# Substitutions in a minibinder against inosine-5'-monophosphate dehydrogenase

The target is inosine-5'-monophosphate dehydrogenase, possibly just one domain of it: MKTVAQLLKLKDQKNQEVHQIKPDHMVLEALMKMAEKNVGALLVVENDEVLGIISERDYARKLVLHGRSSVGTPVRDIMVSPVITVNTHQTVDTCLGIMSDKRLRHLPVVEDGKLIGLLSIGDLVKEAIAEQAELIRQLEQYIRGE

The starting design is a 70-residue minibinder: GPFPEGRLVIIKSEEELRRVVEEFLREEGREDDITDEELDRLVRILRRNYGVVVSAEILRALVEDVIDRR

Modelled complex:
């Protein structure tokens, strides 16, 4: 089973940056950055500390339904906090288990106090599906004698 | 049988799963809003009809993510 380190290396082929925003920035700024970077979530970071995660889902559920303005609402008011983090030695299976048990959609990756990356549920599911497809392909080849 | 034409459909990628979810939602006429009970039913149908090894909770979260991004 792949580790978080191996999964991040596969993602890093696109030279991906961990996209961040400060807690005192406005939700509109977060939405604009998500659109610009083509991502659905940002890490909320201040003084090198991961404080939370803000997502398009949080905007829809916390601002739109309550009639709040994205121009006047700080990120800290709608971010998910506190965060659960993982390290690079943990496996994809462990991360899927954490997401399932805690009903999480994102896991920041922190190693030695440093932010290394951000895993989404899509990242982990993509790897789980790819592993299933490969195992099925190998079994089919073994059964057919190929 | 629960499968079209009696064949097992194996999901090979996250992109394929998203396409299957989108098509299913379109066919059911549920484009924008879905209840928790309807979501649970959709997840059970997807797991039964497609060879997806992730938990129902994770598949549910992915389905919600697809809906939210539309």
């Amino acid at each position: 089973m792949k580790t978080v380190a191996q999964l991040l290396k596969l993602k890093d082929q696109k030279n991906q940056e961990v996209h961040q925003i400060k807690p005192d920035h406005m939700v509109l700024e977060a939405l604009m950055k998500m659109a610009e970077k083509n991502v659905g979530a940002l890490l909320v970071v201040e003084n090198d500390e991961v404080l939370g995660i803000i997502s398009e889902r949080d905007y829809a559920r916390k601002l739109v339904l309550h009639g709040r303005s994205s121009v006047g609402t700080p990120v800290r008011d709608i971010m998910v906090s506190p965060v659960i983090t993982v390290n690079t030695h943990q496996t994809v299976d462990t991360c899927l288990g954490i997401m399932s048990d805690k009903r999480l959609r994102h896991l920041p990756v922190v190693e030695d106090g440093k932010l290394i990356g951000l895993l989404s549920i899509g990242d982990l599911v993509k790897e789980a599906i790819a592993e299933q497809a490969e195992l099925i392909r190998q079994l089919e080849q073994y059964i057919r004698g190929e | 049988g629960p499968f079209p034409e009696g064949r097992l459909v194996i999901i090979k990628s996250e992109e394929e799963l998203r396409r299957v979810v989108e098509e299913f939602l379109r066919e059911e006429g549920r484009e924008d809003d879905i209840t928790d009970e309807e979501l649970d039913r959709l997840v059970r149908i997807l797991r039964r009809n497609y060879g997806v090894v992730v938990s129902a909770e994770i598949l549910r979260a992915l389905v919600e993510d697809v809906i939210d991004r539309r």

The site on the target is mostly helical. Its nonpolar residues are L96, M99, I121, G122, V125, I129, A130, A133 and I136, with polar or charged S100, K126, Q132 and E140 among them. The target also presents R57 and R61 in a helix and R103 and R105 in a loop.

All structures and outcomes here come from a structural model, so they are plausible predictions that no experiment has checked. Each variant is made from, and compared with, the incumbent, meaning the best design so far.

## S13→T

The binder loop substitution S13→T gives a predicted gain and is carried forward. The starting design cannot be placed reliably on the target, whereas this variant can, with T13 grazing target I129. Threonine's extra methyl group may steady the loop, but so light a contact explains little.

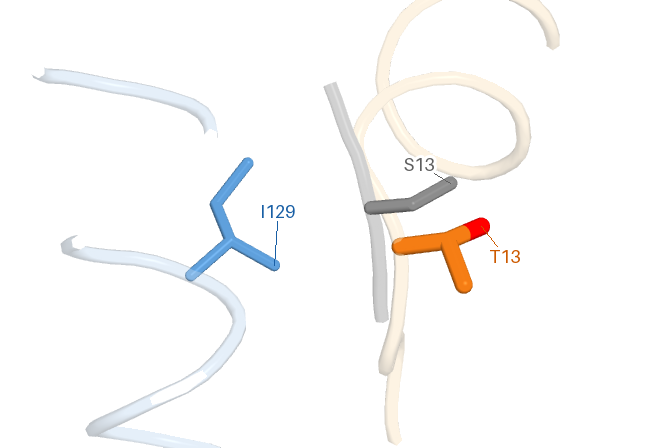
S13→T beside target I129, with the old side chain in gray, the new one in orange and target residues in blue. Dashes in these pictures mark polar contacts in a single prediction; the description keeps to bonds found in a majority of the models.

## E57→L

With E57→L in binder helix 3, the design ranks lower. Binder E57 rests against target S100 and forms a salt bridge with target R103, while the leucine variant has no dependable pose. Leucine cannot pair with arginine's charge, which suggests that the acid helps position the helix.

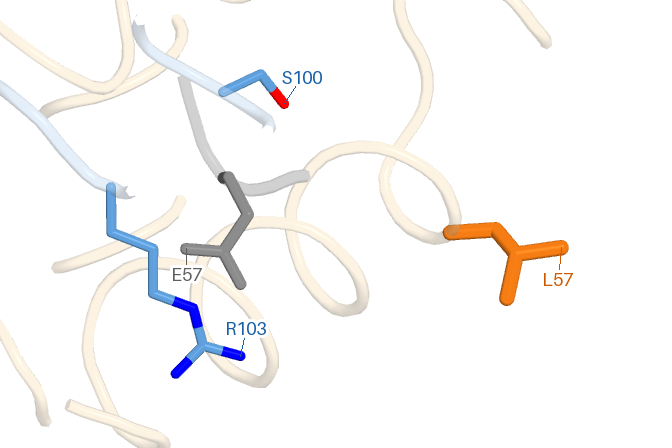
E57→L laid onto the earlier design's pose, with target S100 and R103.

## V21→I

V21→I, in binder helix 1, brings a large predicted gain and joins the incumbent. Neither side chain touches the target consistently, so interface contacts do not explain the result. One possibility is that the larger isoleucine improves packing within the binder.

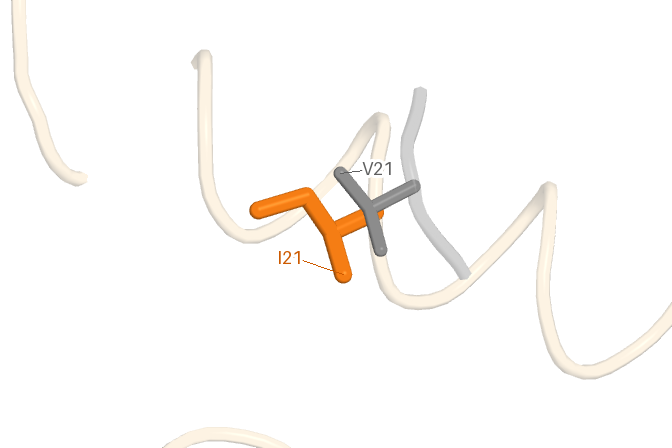
V21→I, with no target residue near enough to draw.

## A61→W

Predicted binding is reduced by A61→W in binder helix 3. The alanine only brushes target R105 and I121, whereas tryptophan presses against them and G122. Meanwhile, binder I58 loses its packing on target M99. The bulky ring may win its contacts at the expense of a neighbor's fit.

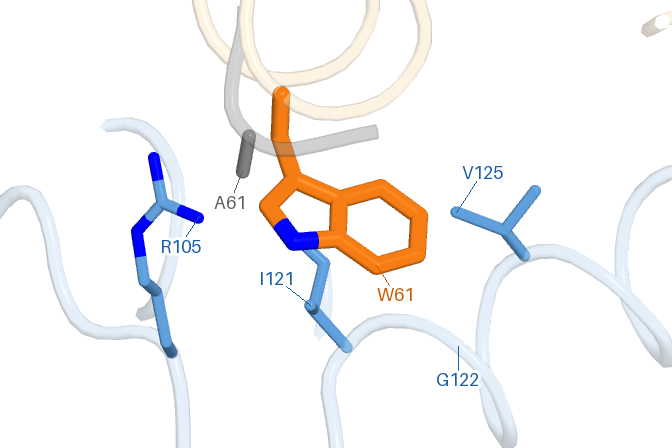
A61→W with target R105, I121, G122 and V125.

## E64→K

Reversing a helix 3 charge with E64→K causes a large predicted loss. Binder E64 forms salt bridges with target R57 and R105, and with lysine the binder's placement becomes uncertain. A positive side chain facing these arginines probably turns attraction into repulsion.

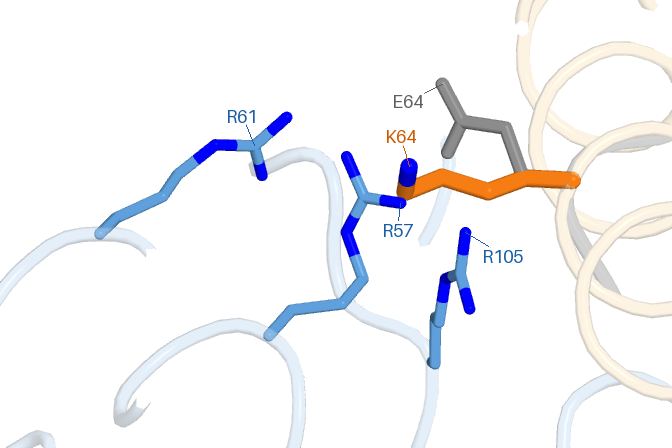
E64→K overlaid on the earlier design's pose, near target R57, R61 and R105.

## A61→S

The helix 3 variant A61→S is inferior by the score. Serine touches target R105 and I121 as lightly as alanine does, but contacts elsewhere disappear: the hydrogen bond from binder S55 to target S100, the salt bridge from binder E57 to target R103, and the packing of binder L62 on target V125. Serine favors helices less than alanine and may unsettle this one.

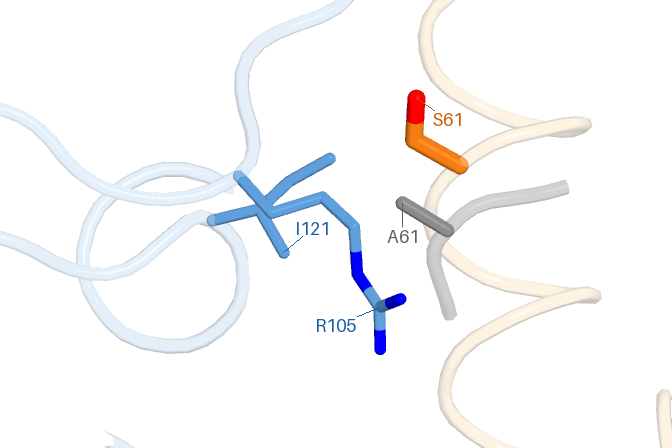
A61→S next to target R105 and I121.

## E57→R

E57→R, also in helix 3, ranks far lower. Arginine lies against target G97 and S100, but the salt bridge to target R103 is gone. Binder D68 gains packing on target R57, while binder S55 loses its hydrogen bond to target S100. Together with the leucine result, this points to a preference for negative charge at binder position 57.

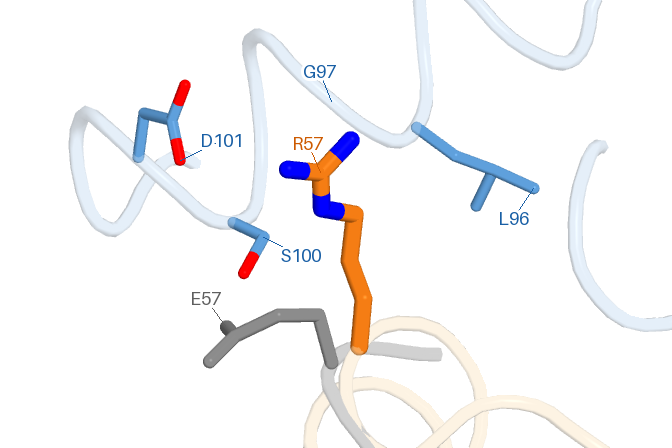
E57→R with the old binder laid onto the new pose, showing target L96, G97, S100 and D101.

## E64→D

Shortening a helix 3 acid with E64→D gives a predicted loss. Aspartate keeps the salt bridges to target R57 and R105 and even adds packing on that R57, so the contacts do not account for the drop. Its shorter reach or weaker helix preference could be responsible.

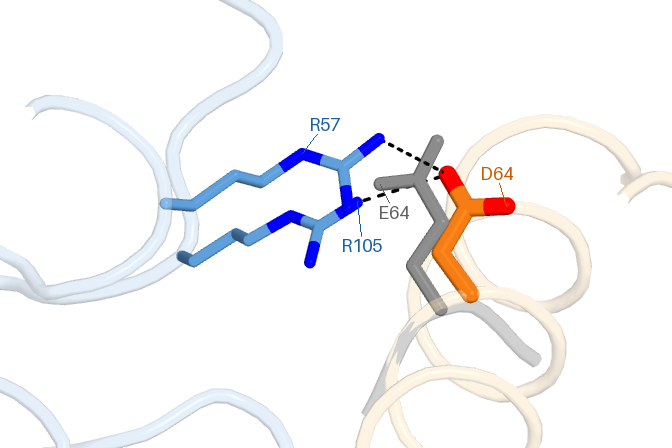
E64→D with target R57 and R105.

## D68→W

Predicted binding is essentially unchanged by D68→W, near the end of helix 3, and the incumbent keeps its aspartate. Binder D68 only skims target R57 here, while tryptophan settles against target A60. That extra nonpolar contact seems to offer no net benefit.

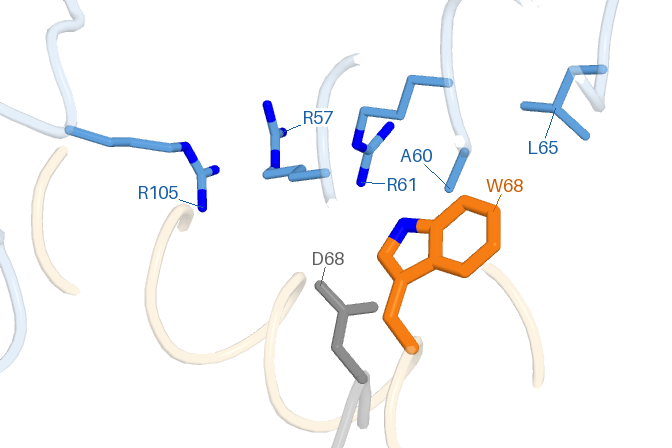
D68→W among target R57, A60, R61, L65 and R105.

## I58→L

Swapping isomers with I58→L in helix 3 sharply reduces predicted binding. Binder I58 nestles among target L96, M99, S100 and I121, but the model cannot dock the leucine variant with confidence. The side chains share a size and differ in branching, so this patch appears sensitive to shape.

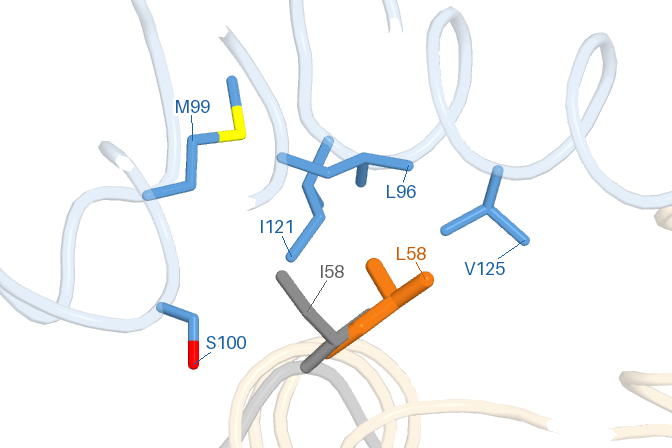
I58→L placed on the earlier design's pose, with target L96, M99, S100, I121 and V125.

## V54→L

V54→L, in the loop before binder helix 3, ranks higher and becomes the incumbent. Valine makes no lasting contact with the target, whereas leucine reaches target V125. The longer side chain plausibly helps by covering more of this hydrophobic surface.

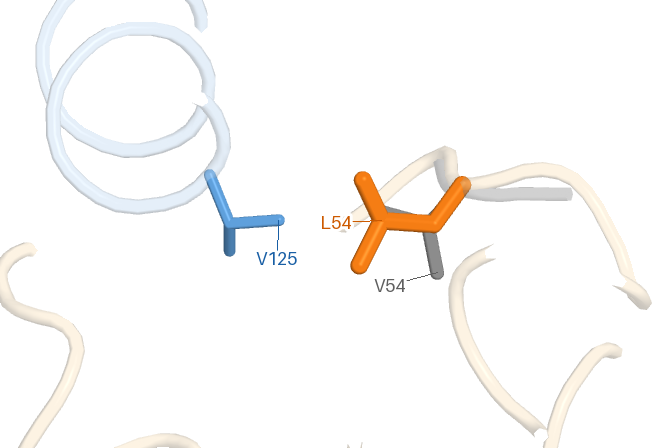
V54→L beside target V125.

## I58→F

A large predicted loss follows from I58→F in helix 3. Phenylalanine keeps isoleucine's contacts with target L96, M99, S100 and I121 and adds V125. Binder E14 also gains packing on target V125, and binder D65 on target R105.

However, binder L54 comes away from target V125, and binder E57 loses its packing on target S100 and its salt bridge to R103. The ring probably shifts the interface to make room for itself.

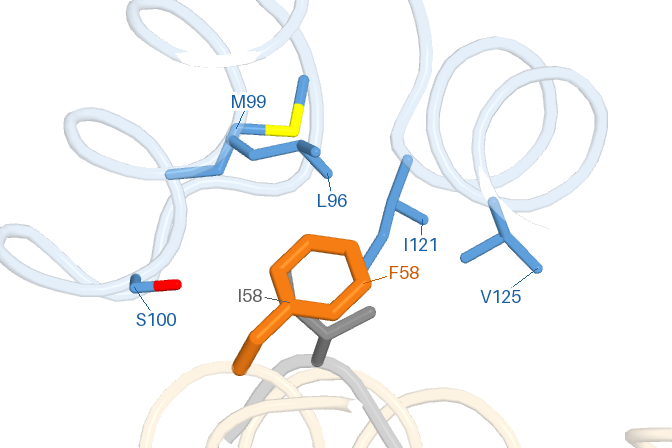
I58→F with target L96, M99, S100, I121 and V125.

## V53→Y and D65→E

Predicted binding is improved when loop substitution V53→Y is combined with D65→E in helix 3, and both are carried forward. Tyrosine retains valine's backbone hydrogen bond to target Q132 and also packs against that residue. Binder D65 hardly reaches target R105, but the longer glutamate forms a salt bridge with it. Binder A61 gains a backbone hydrogen bond to the same arginine. Either substitution could help, and their contributions cannot be separated.

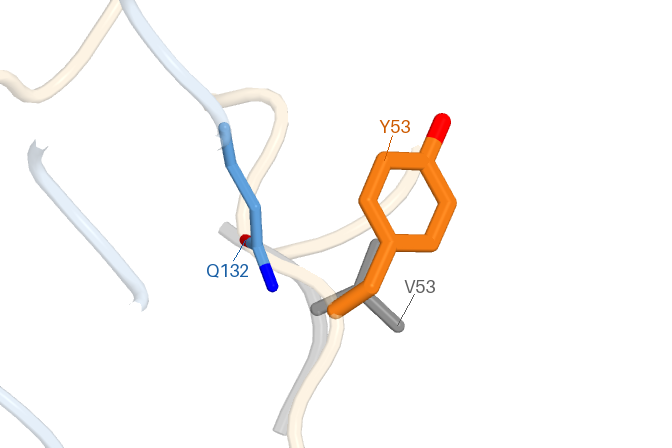
V53→Y next to target Q132.

## I11→F

The binder loop variant I11→F is far inferior by the score. Both side chains make only glancing contact with target I129 and A133, but neighboring binder K12 stops packing on target A133. The ring may disturb the loop's shape, although the contact change is small for so large an effect.

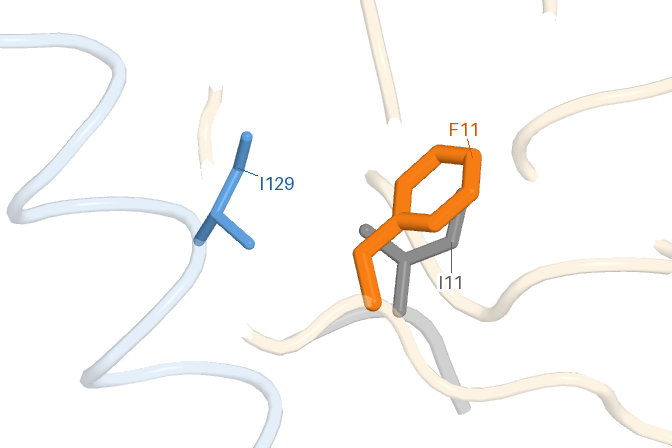
I11→F near target I129.

## E64→I and D68→M

Making E64→I and D68→M together in helix 3 greatly reduces predicted binding. In the current incumbent, binder E64 packs on target R57 and pairs with the charges of target R57 and R105, while binder D68 now forms salt bridges with target R57 and R61.

Isoleucine merely grazes target R57, methionine does the same to target A60, and binder Y53 loses its packing on target Q132. Lost charge pairing is the likely cause, though the blame cannot be divided between the substitutions.

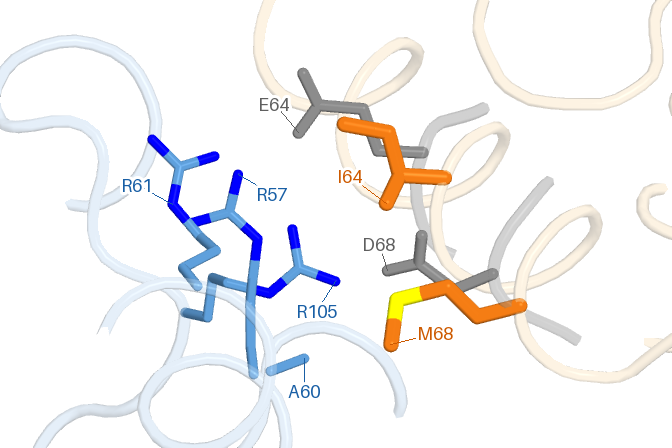
E64→I and D68→M with target R57, A60, R61 and R105.

## E65→Y

With E65→Y in helix 3, the design ranks far lower. Tyrosine trades the salt bridge to target R105 for packing on target H106, S120, I121 and G122, and binder V52 gains contact with target I129. Against that, binder Y53 no longer packs on target Q132, and target S100 loses its hydrogen bond with binder S55 and its packing with binder E57. The new contacts apparently do not make up for the old ones.

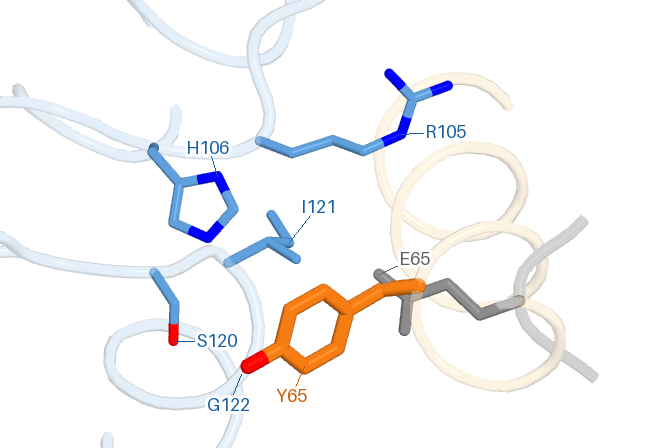
E65→Y among target R105, H106, S120, I121 and G122.

## Y50→F and I58→Q

Pairing Y50→F in helix 2 with I58→Q in helix 3 produces a large predicted loss. In the incumbent, binder Y50 has no consistent target contact, while binder I58 sits against target L96, M99, S100 and I121. The variant has no reliable pose. Polar glutamine in a largely hydrophobic patch is a reasonable suspect, but removing the tyrosine hydroxyl could also matter.

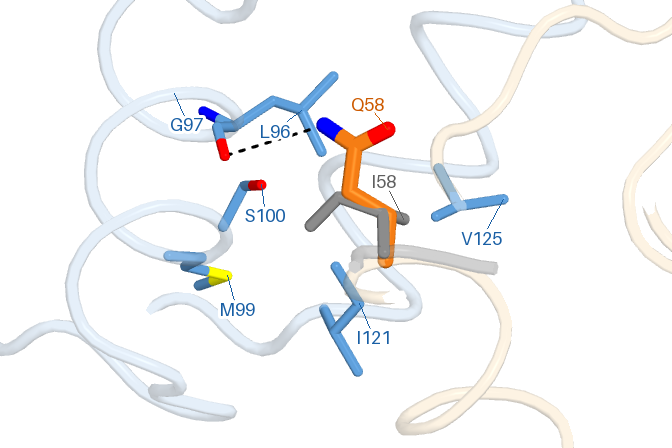
I58→Q with target L96, G97, M99, S100, I121 and V125.

## I11→P

The loop substitution I11→P ranks far below the incumbent. Proline, like isoleucine, just brushes target I129 and A133, and binder K12 again loses its packing on target A133. Since proline and phenylalanine fare alike despite very different shapes, isoleucine may support the binder's local structure in a way that target contacts do not reveal.

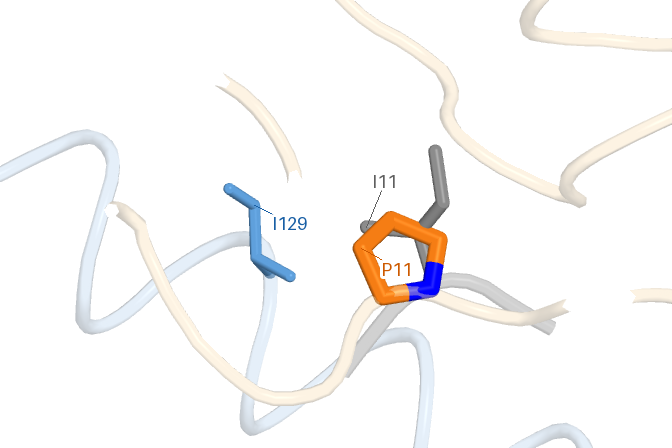
I11→P near target I129.

## The design with S13→T, V21→I, V53→Y, V54→L and D65→E

The best design overall carries these five substitutions, ranks far higher than the start and has a confidently predicted interface.

Its sequence is: GPFPEGRLVIIKTEEELRRVIEEFLREEGREDDITDEELDRLVRILRRNYGVYLSAEILRALVEEVIDRR

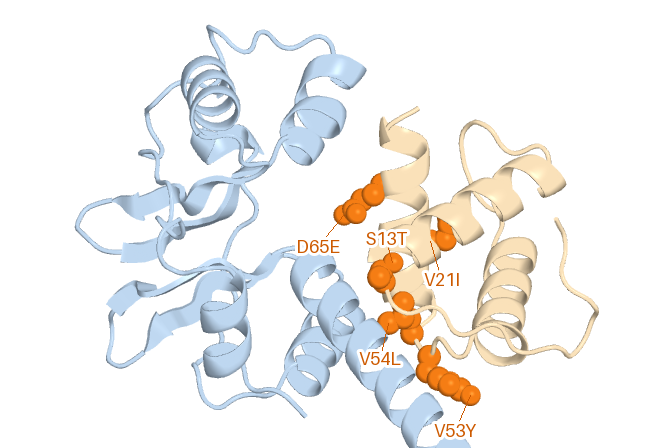
The whole final complex, with the target in pale blue, the binder in pale orange and side chains that differ from the start as orange spheres.

## What this target wants from a binder

The predictions favor a closely fitted hydrophobic center built on binder helix 3. Binder I58 sits against target L96, M99, S100 and I121, while binder L54 and L62 cover target V125. At binder position 61, alanine is preferred to either tryptophan or serine.

Beside that center, they favor acids facing the target's arginines. Binder E57 pairs with target R103, binder E64 with target R57 and R105, and binder E65 with target R105. Glutamate outranks aspartate at position 64. Binder D68 pairs with target R57 and R61, though the case for it is weaker, since tryptophan ranks about the same in an earlier incumbent.

Loops and helix 1 complete the modelled interface. Binder S55 hydrogen-bonds to target S100, and binder Y53 engages target Q132. Binder I10 and K12 meet target A133, with I10 also reaching target I136, and binder E14 and L17 rest on target K126 and I129, respectively. Binder I11, T13 and I21 are favored despite little or no target contact.

The predictions argue against positive charge at binder positions 57 and 64, against replacing the acids at 57 and 65 with leucine and tyrosine, and against reshaping I11 or I58, even with another hydrophobic residue. Large rings at binder positions 58, 61 and 65 all add packing of their own yet rank lower, so judge a new contact alongside what the rest of the interface loses.